Q: The target is a winged helix-turn-helix transcriptional regulator from an Actinomycetes bacterium.

Target sequence: MGDPSRLRILELLRGEGELAVGDLVARLGLAQPKVSNHLACLRWCGFVASRREQRAVYYRIPDKRVVDMLGLAHALLEDNEEHVAACCRIEER

Starting nanobody, numbered sequentially along the chain: EVQLVESGGGLVQAGESLRLSCAASGSISGFDAMGWYRQPPGKQREGVAAIFSLGDIIYAESVKGRFAISKANAKNTVYLQMNSLRPEDTAVYYCKVLYDDDDYWGQGTQVTVSS

Predicted starting complex, target first:
Amino acid sequence: MGDPSRLRILELLRGEGELAVGDLVARLGLAQPKVSNHLACLRWCGFVASRREQRAVYYRIPDKRVVDMLGLAHALLEDNEEHVAACCRIEER
Amino acid sequence: EVQLVESGGGLVQAGESLRLSCAASGSISGFDAMGWYRQPPGKQREGVAAIFSLGDIIYAESVKGRFAISKANAKNTVYLQMNSLRPEDTAVYYCKVLYDDDDYWGQGTQVTVSS
């Protein structure tokens, strides 16, 4: 099932446009390897894209439909935050 | 530049197994993700399975319990063991790797499952 941290990452990127991995780590309060792994899953599913600039890696949501979906879901379901869980059906083994 | 070579595809009957291999240039321990997509006839590519740098694994629901992904770092190779194959598993299977800012794709290998 979806991980709340991945939803949180998408909401941060929706609000900020683009963030460095260090900014995401700081805001999430998770270890950087854990944040990087979440970002890799989101990249795999096509929900985020990365770009390298000098010594930093930045992340953004490349597909406006994903941004719009998050915004619409938030507007329609303010009490419920389940809208991004389906893309990455992550099953720990 | 990462180059990927898939192998192991073919024609099999329903219920049989195949093992796909994807050999990568460079060390696979440096990749953020490695795995497989497939494109069934006349359909869009869909994700099948992926393994991430921390060892987490994901599967498409339609293959869960039947397919197993693994990697061998010493051989720079990722594998997909496909058991209990069904006609709907028929597709071109593509190896995919996330490295740096880029997605890298193999050329694809055909898997055909007859009833």

A: All structures and binding effects here are computed, not measured, and may be mistaken.

Q: Is the L54T/K96M mutant predicted to bind more strongly or more weakly than the start?

A: Much more weakly, with no reliable pose. In the starting nanobody, L54 in CDR2 rests on target P33 and N37, while K96 in CDR3 lies against target W44 and hydrogen-bonds to its backbone. Threonine shortens one contact and methionine cannot donate that bond, so either could be responsible.

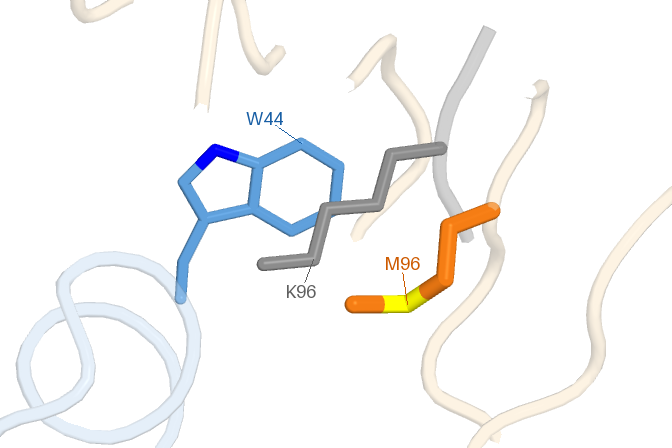
K96M beside target W44, with the old side chain gray, the new one orange and target residues blue. The close-ups each come from a single predicted structure, whose polar contacts are dashed; the discussion ignores those that don't recur across predictions.

Q: Is L98Q/D101E, in CDR3, likely to hurt the interaction?

A: No, predicted binding stays about the same. Q98 keeps leucine's packing on target R43 and W44 and adds hydrogen bonds to the backbone of A40 and W44. E101 trades contacts with target R51 and R52 for a salt bridge to R43 and contacts with V57 and Y59. The pose shifts, and binder D56 gains a salt bridge while D32, K96 and D100 each lose a polar contact. The changes seem to cancel, so the start remains the working design.

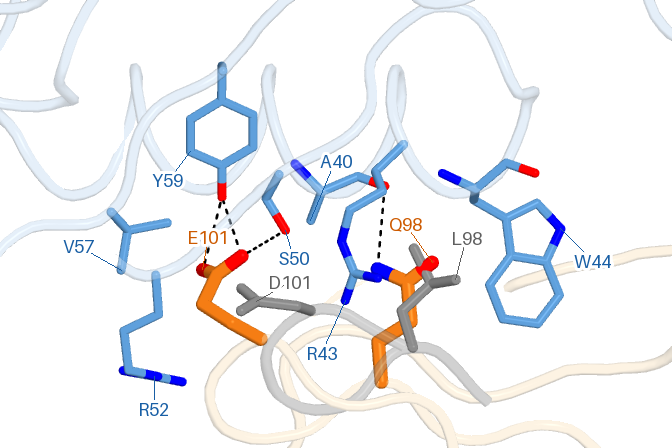
L98Q/D101E with target A40, R43, W44, S50, R52, V57 and Y59.

Q: Is D101T alone a gain or a loss?

A: A predicted gain, and it becomes the working design. The aspartate hydrogen-bonded to target S50 and the backbone of R52. Threonine gives up those bonds but packs across S50, R51, R52 and V57. This strand surface may suit a compact, uncharged side chain better than a carboxylate, which is costly to strip of water.

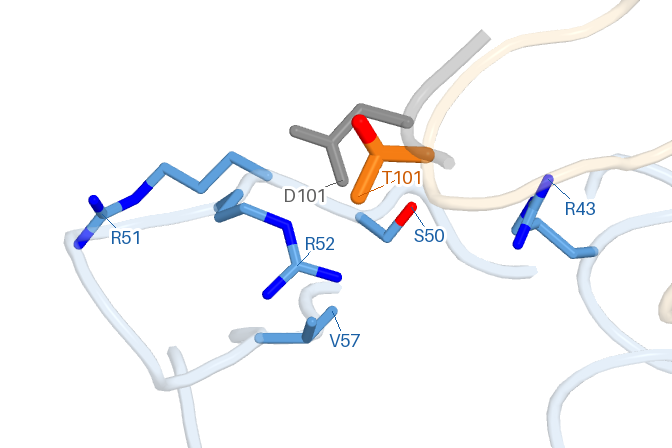
D101T with target R43, S50, R51, R52 and V57.

Q: How does S53A/D103N rank against the working design?

A: Level with it in the predictions, so it is not kept. Binder position 53, in CDR2, only grazes target N37 as either residue. In CDR3, asparagine loses the salt bridge that D103 made with target R43, suggesting that this bridge is dispensable or its loss is offset.

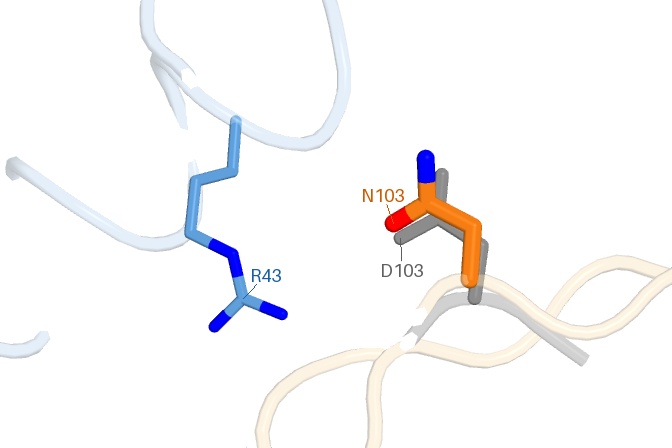
D103N beside target R43.

Q: Is A33I/T101D worth synthesizing for tighter binding?

A: No, it is predicted to bind far worse, and no dependable pose emerges. T101D undoes the earlier gain, but the start docks with that aspartate, so suspicion falls on A33I. Binder A33, in CDR1, sits against target W44, where a branched isoleucine may not fit.

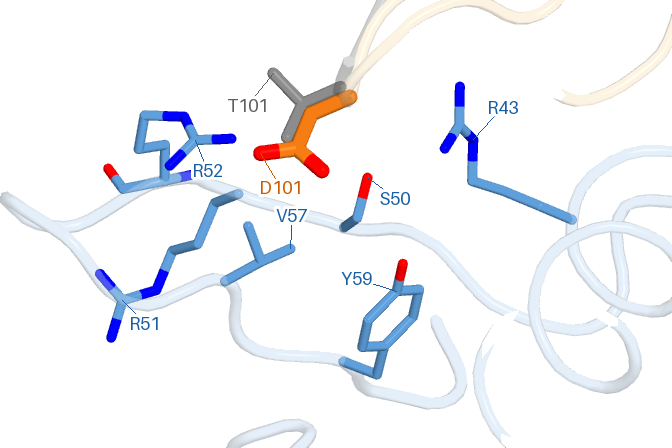
T101D laid onto the earlier design's pose, with target R43, S50, R51, R52, V57 and Y59.

Q: Stronger or weaker with L98V/Y99E?

A: Far weaker in the model, which cannot place the nanobody with confidence. Valine may be too short to reproduce the packing of binder L98 on target R43 and W44. Binder Y99 hardly contacts R43, though a new charge there could disturb CDR3. The two effects cannot be separated.

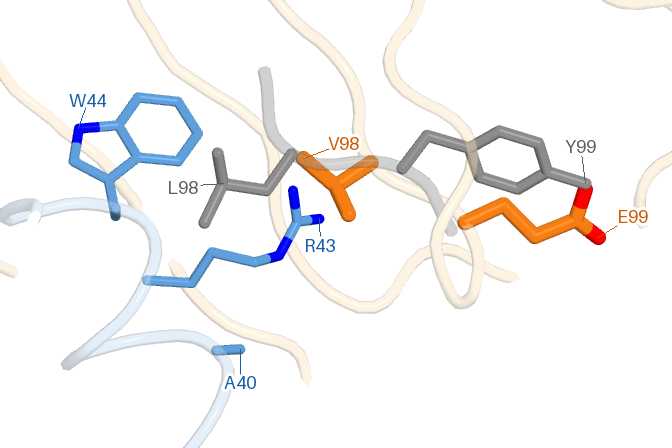
L98V/Y99E with target A40, R43 and W44.

Q: Is G35R/L98K likely to hurt?

A: Yes, the predicted loss is large and the pose uncertain. Binder G35, in CDR1, lies at the edge of target W44, where arginine could crowd the ring. Lysine at binder position 98 would also bring positive charge close to target R43.

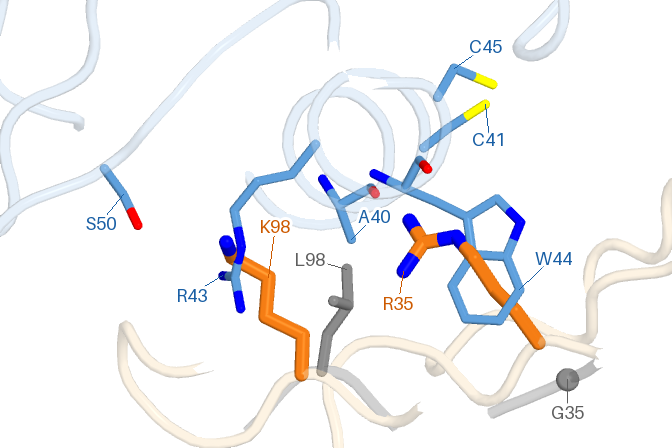
G35R/L98K laid onto the earlier design's pose, with target A40, C41, R43, W44, C45 and S50.

Q: Gain or loss for F52Y/L54I, in CDR2?

A: A predicted loss. Tyrosine covers target A40, C41 and W44 as phenylalanine did, and isoleucine still meets N37. Elsewhere, binder D102 loses its backbone hydrogen bond to target R43. The added hydroxyl or altered branching might nudge the fit, but the local contacts offer no clear explanation.

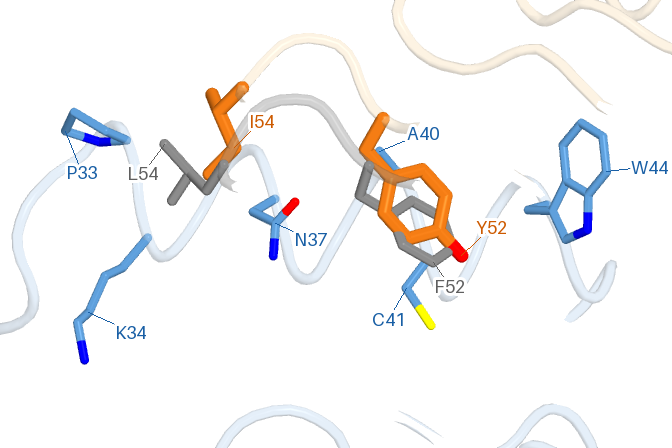
F52Y/L54I with target P33, K34, N37, A40, C41 and W44.

Q: Where does D32I/L98F rank?

A: Far below the working design in predicted binding, without a trustworthy pose. Isoleucine cannot form the salt bridge from binder D32, in CDR1, to target R43. Phenylalanine may also be too bulky for leucine's place against R43 and W44.

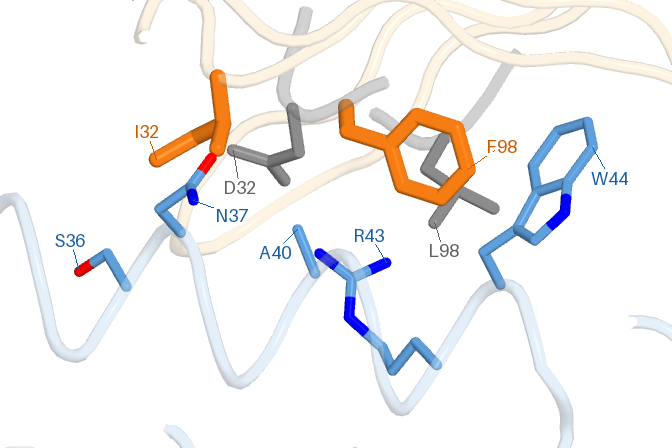
D32I/L98F with target S36, N37, A40, R43 and W44.

Q: Is M34L/D56N worth making?

A: Probably, since predicted binding improves, and it becomes the working design. Binder position 34, in CDR1, only brushes target W44 before and after. In CDR2, N56 keeps the hydrogen bond to target N37 but drops aspartate's salt bridge with R6, while binder S53 gains a hydrogen bond to N37. Better polar pairing around N37 or better packing inside the nanobody could be the reason; neither substitution is isolated.

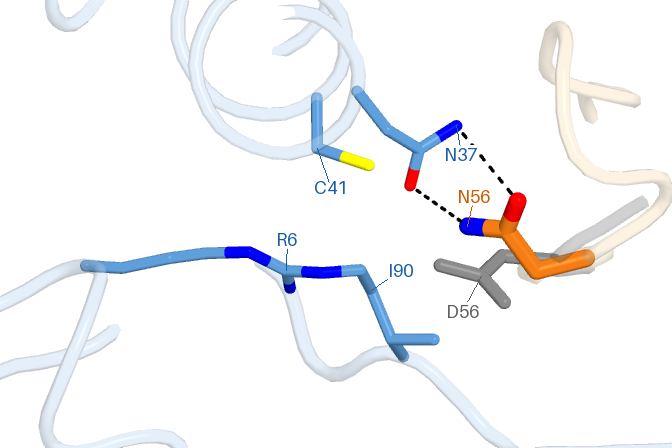
D56N with target R6, N37, C41 and I90.

Q: Is G35K/I58V stronger or weaker?

A: Much weaker by prediction, with no convincing pose. Valine shortens binder I58, a CDR2 residue touching target I90. Lysine, like arginine earlier, puts a long, charged side chain in place of binder G35 near target W44. The repetition suggests little room there, although both mutants carry a second change.

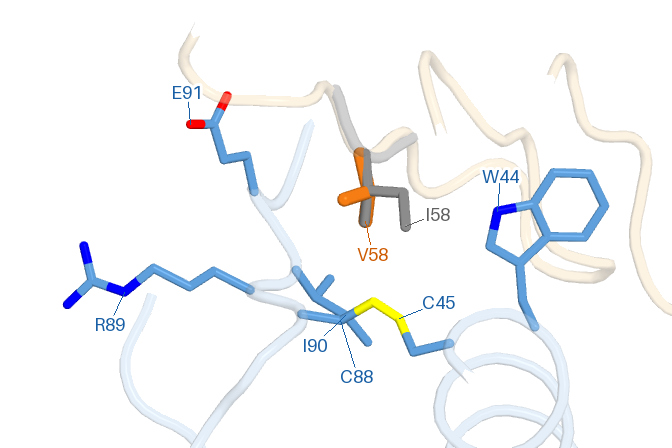
I58V laid onto the earlier design's pose, with target W44, C45, C88, R89, I90 and E91.

Q: Should Y99M/T101D hurt the interaction?

A: Yes, it is expected to weaken it. Binder position 99 stays marginal to target R43. D101 gives up threonine's broad packing and forms a salt bridge with target R52, while binder D100 loses its own bridge to that arginine. The two aspartates may be competing for one partner.

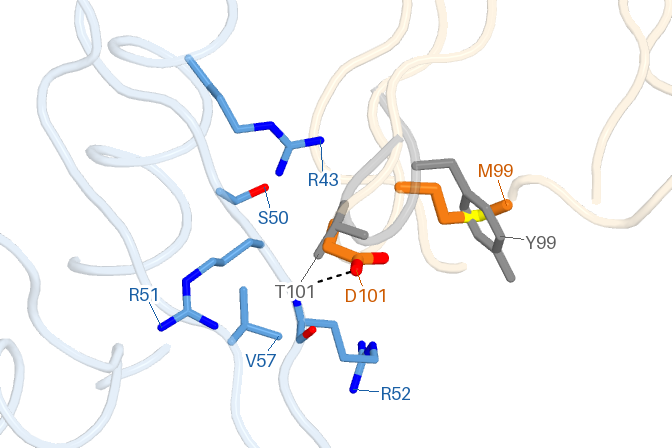
Y99M/T101D with target R43, S50, R51, R52 and V57.

Q: Is I58L a gain or a loss?

A: Neither in the predictions, and it is not kept. Leucine leaves target I90 and only skims W44 and C45, so the I90 contact appears unnecessary.

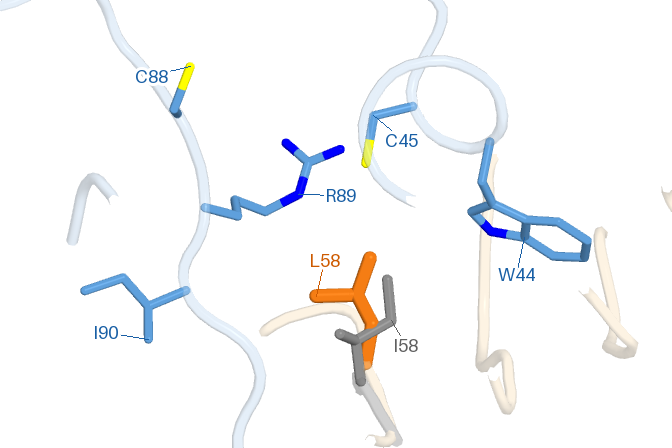
I58L with target W44, C45, C88, R89 and I90.

Q: How does S53A/I58L rank?

A: Above the working design in predicted binding, and it takes over. Binder L58 again moves from target I90 toward W44 and C45, while A53 loses serine's hydrogen bond to target N37. Since I58L alone changes little, S53A seems to matter, perhaps only in this setting, as it brought no gain alongside D103N. The contacts do not explain the improvement.

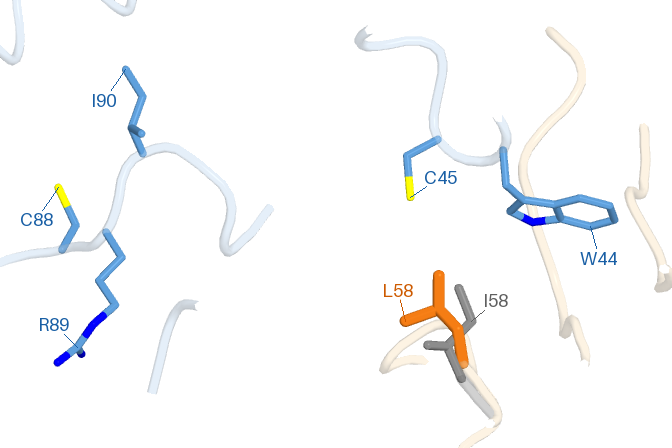
I58L with target W44, C45, C88, R89 and I90.

Q: Is N56L/L98E worth synthesizing?

A: No, predicted binding is far worse and the pose unresolved. Leucine cannot make the hydrogen bond from binder N56 to target N37. Glutamate at binder position 98 might seem to suit target R43, but it also puts a charge where leucine packed against W44. Either could be costly.

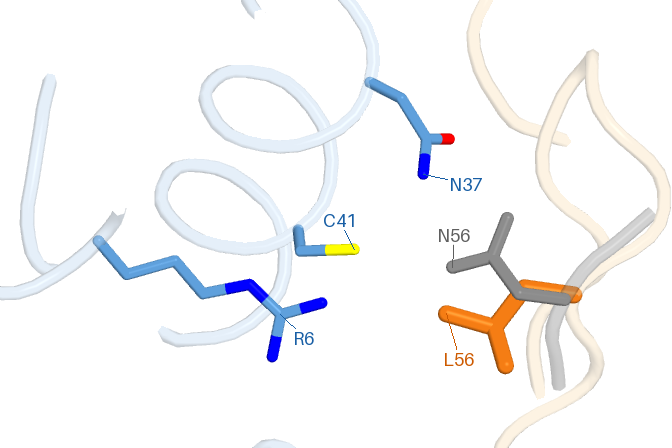
N56L with target R6, N37 and C41.

Q: Stronger or weaker with T101Y?

A: Weaker, as modelled. Tyrosine packs on target V57 and Y59 and makes a backbone hydrogen bond to S50, but abandons threonine's contacts with R51 and R52. Binder L54 gains contact with target K34, while D100 loses its backbone hydrogen bond to R43. The large ring probably displaces CDR3.

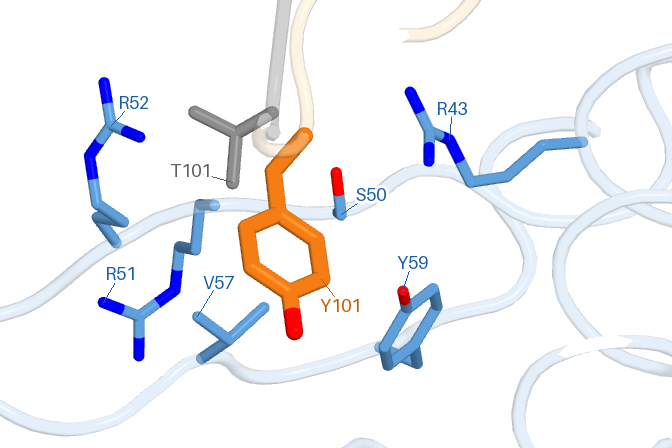
T101Y with target R43, S50, R51, R52, V57 and Y59.

Q: Which design comes out best overall?

A: The one carrying M34L/S53A/D56N/I58L/D101T. It is predicted to bind far better than the start, with a confidently modelled interface.

Final sequence: EVQLVESGGGLVQAGESLRLSCAASGSISGFDALGWYRQPPGKQREGVAAIFALGNILYAESVKGRFAISKANAKNTVYLQMNSLRPEDTAVYYCKVLYDTDDYWGQGTQVTVSS

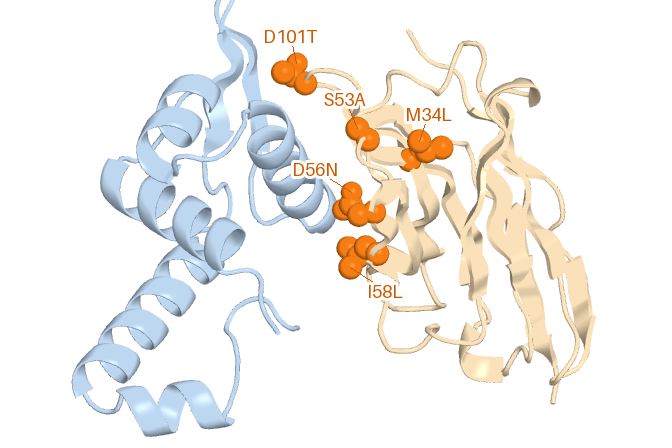
The final complex, with the target pale blue, the binder pale orange and side chains that differ from the start as orange spheres.

Q: What does this target want from a binder?

A: The predictions favor a close fit around target W44, on a helix, supplied by binder A33, Y37, A50, F52, K96 and L98, with Y37 also hydrogen-bonding to its backbone. They favor keeping binder positions 33 and 35 small and retaining leucine at 98, where only glutamine appears in a mutant that holds its ground. These lessons come from paired substitutions, so individual blame is uncertain.

Near target P33 and N37, they favor leucine at binder position 54 and a hydrogen-bonding side chain such as asparagine at 56. Target R43 and R52 are met by CDR3, through salt bridges from D103 and D100 and backbone hydrogen bonds from D100 and D102. The clearest preference is at binder position 101, where compact, neutral threonine beats both aspartate and tyrosine against the target's strands. The things to avoid are bulk or new charge around target W44, and extra acidic residues added merely because arginines are nearby.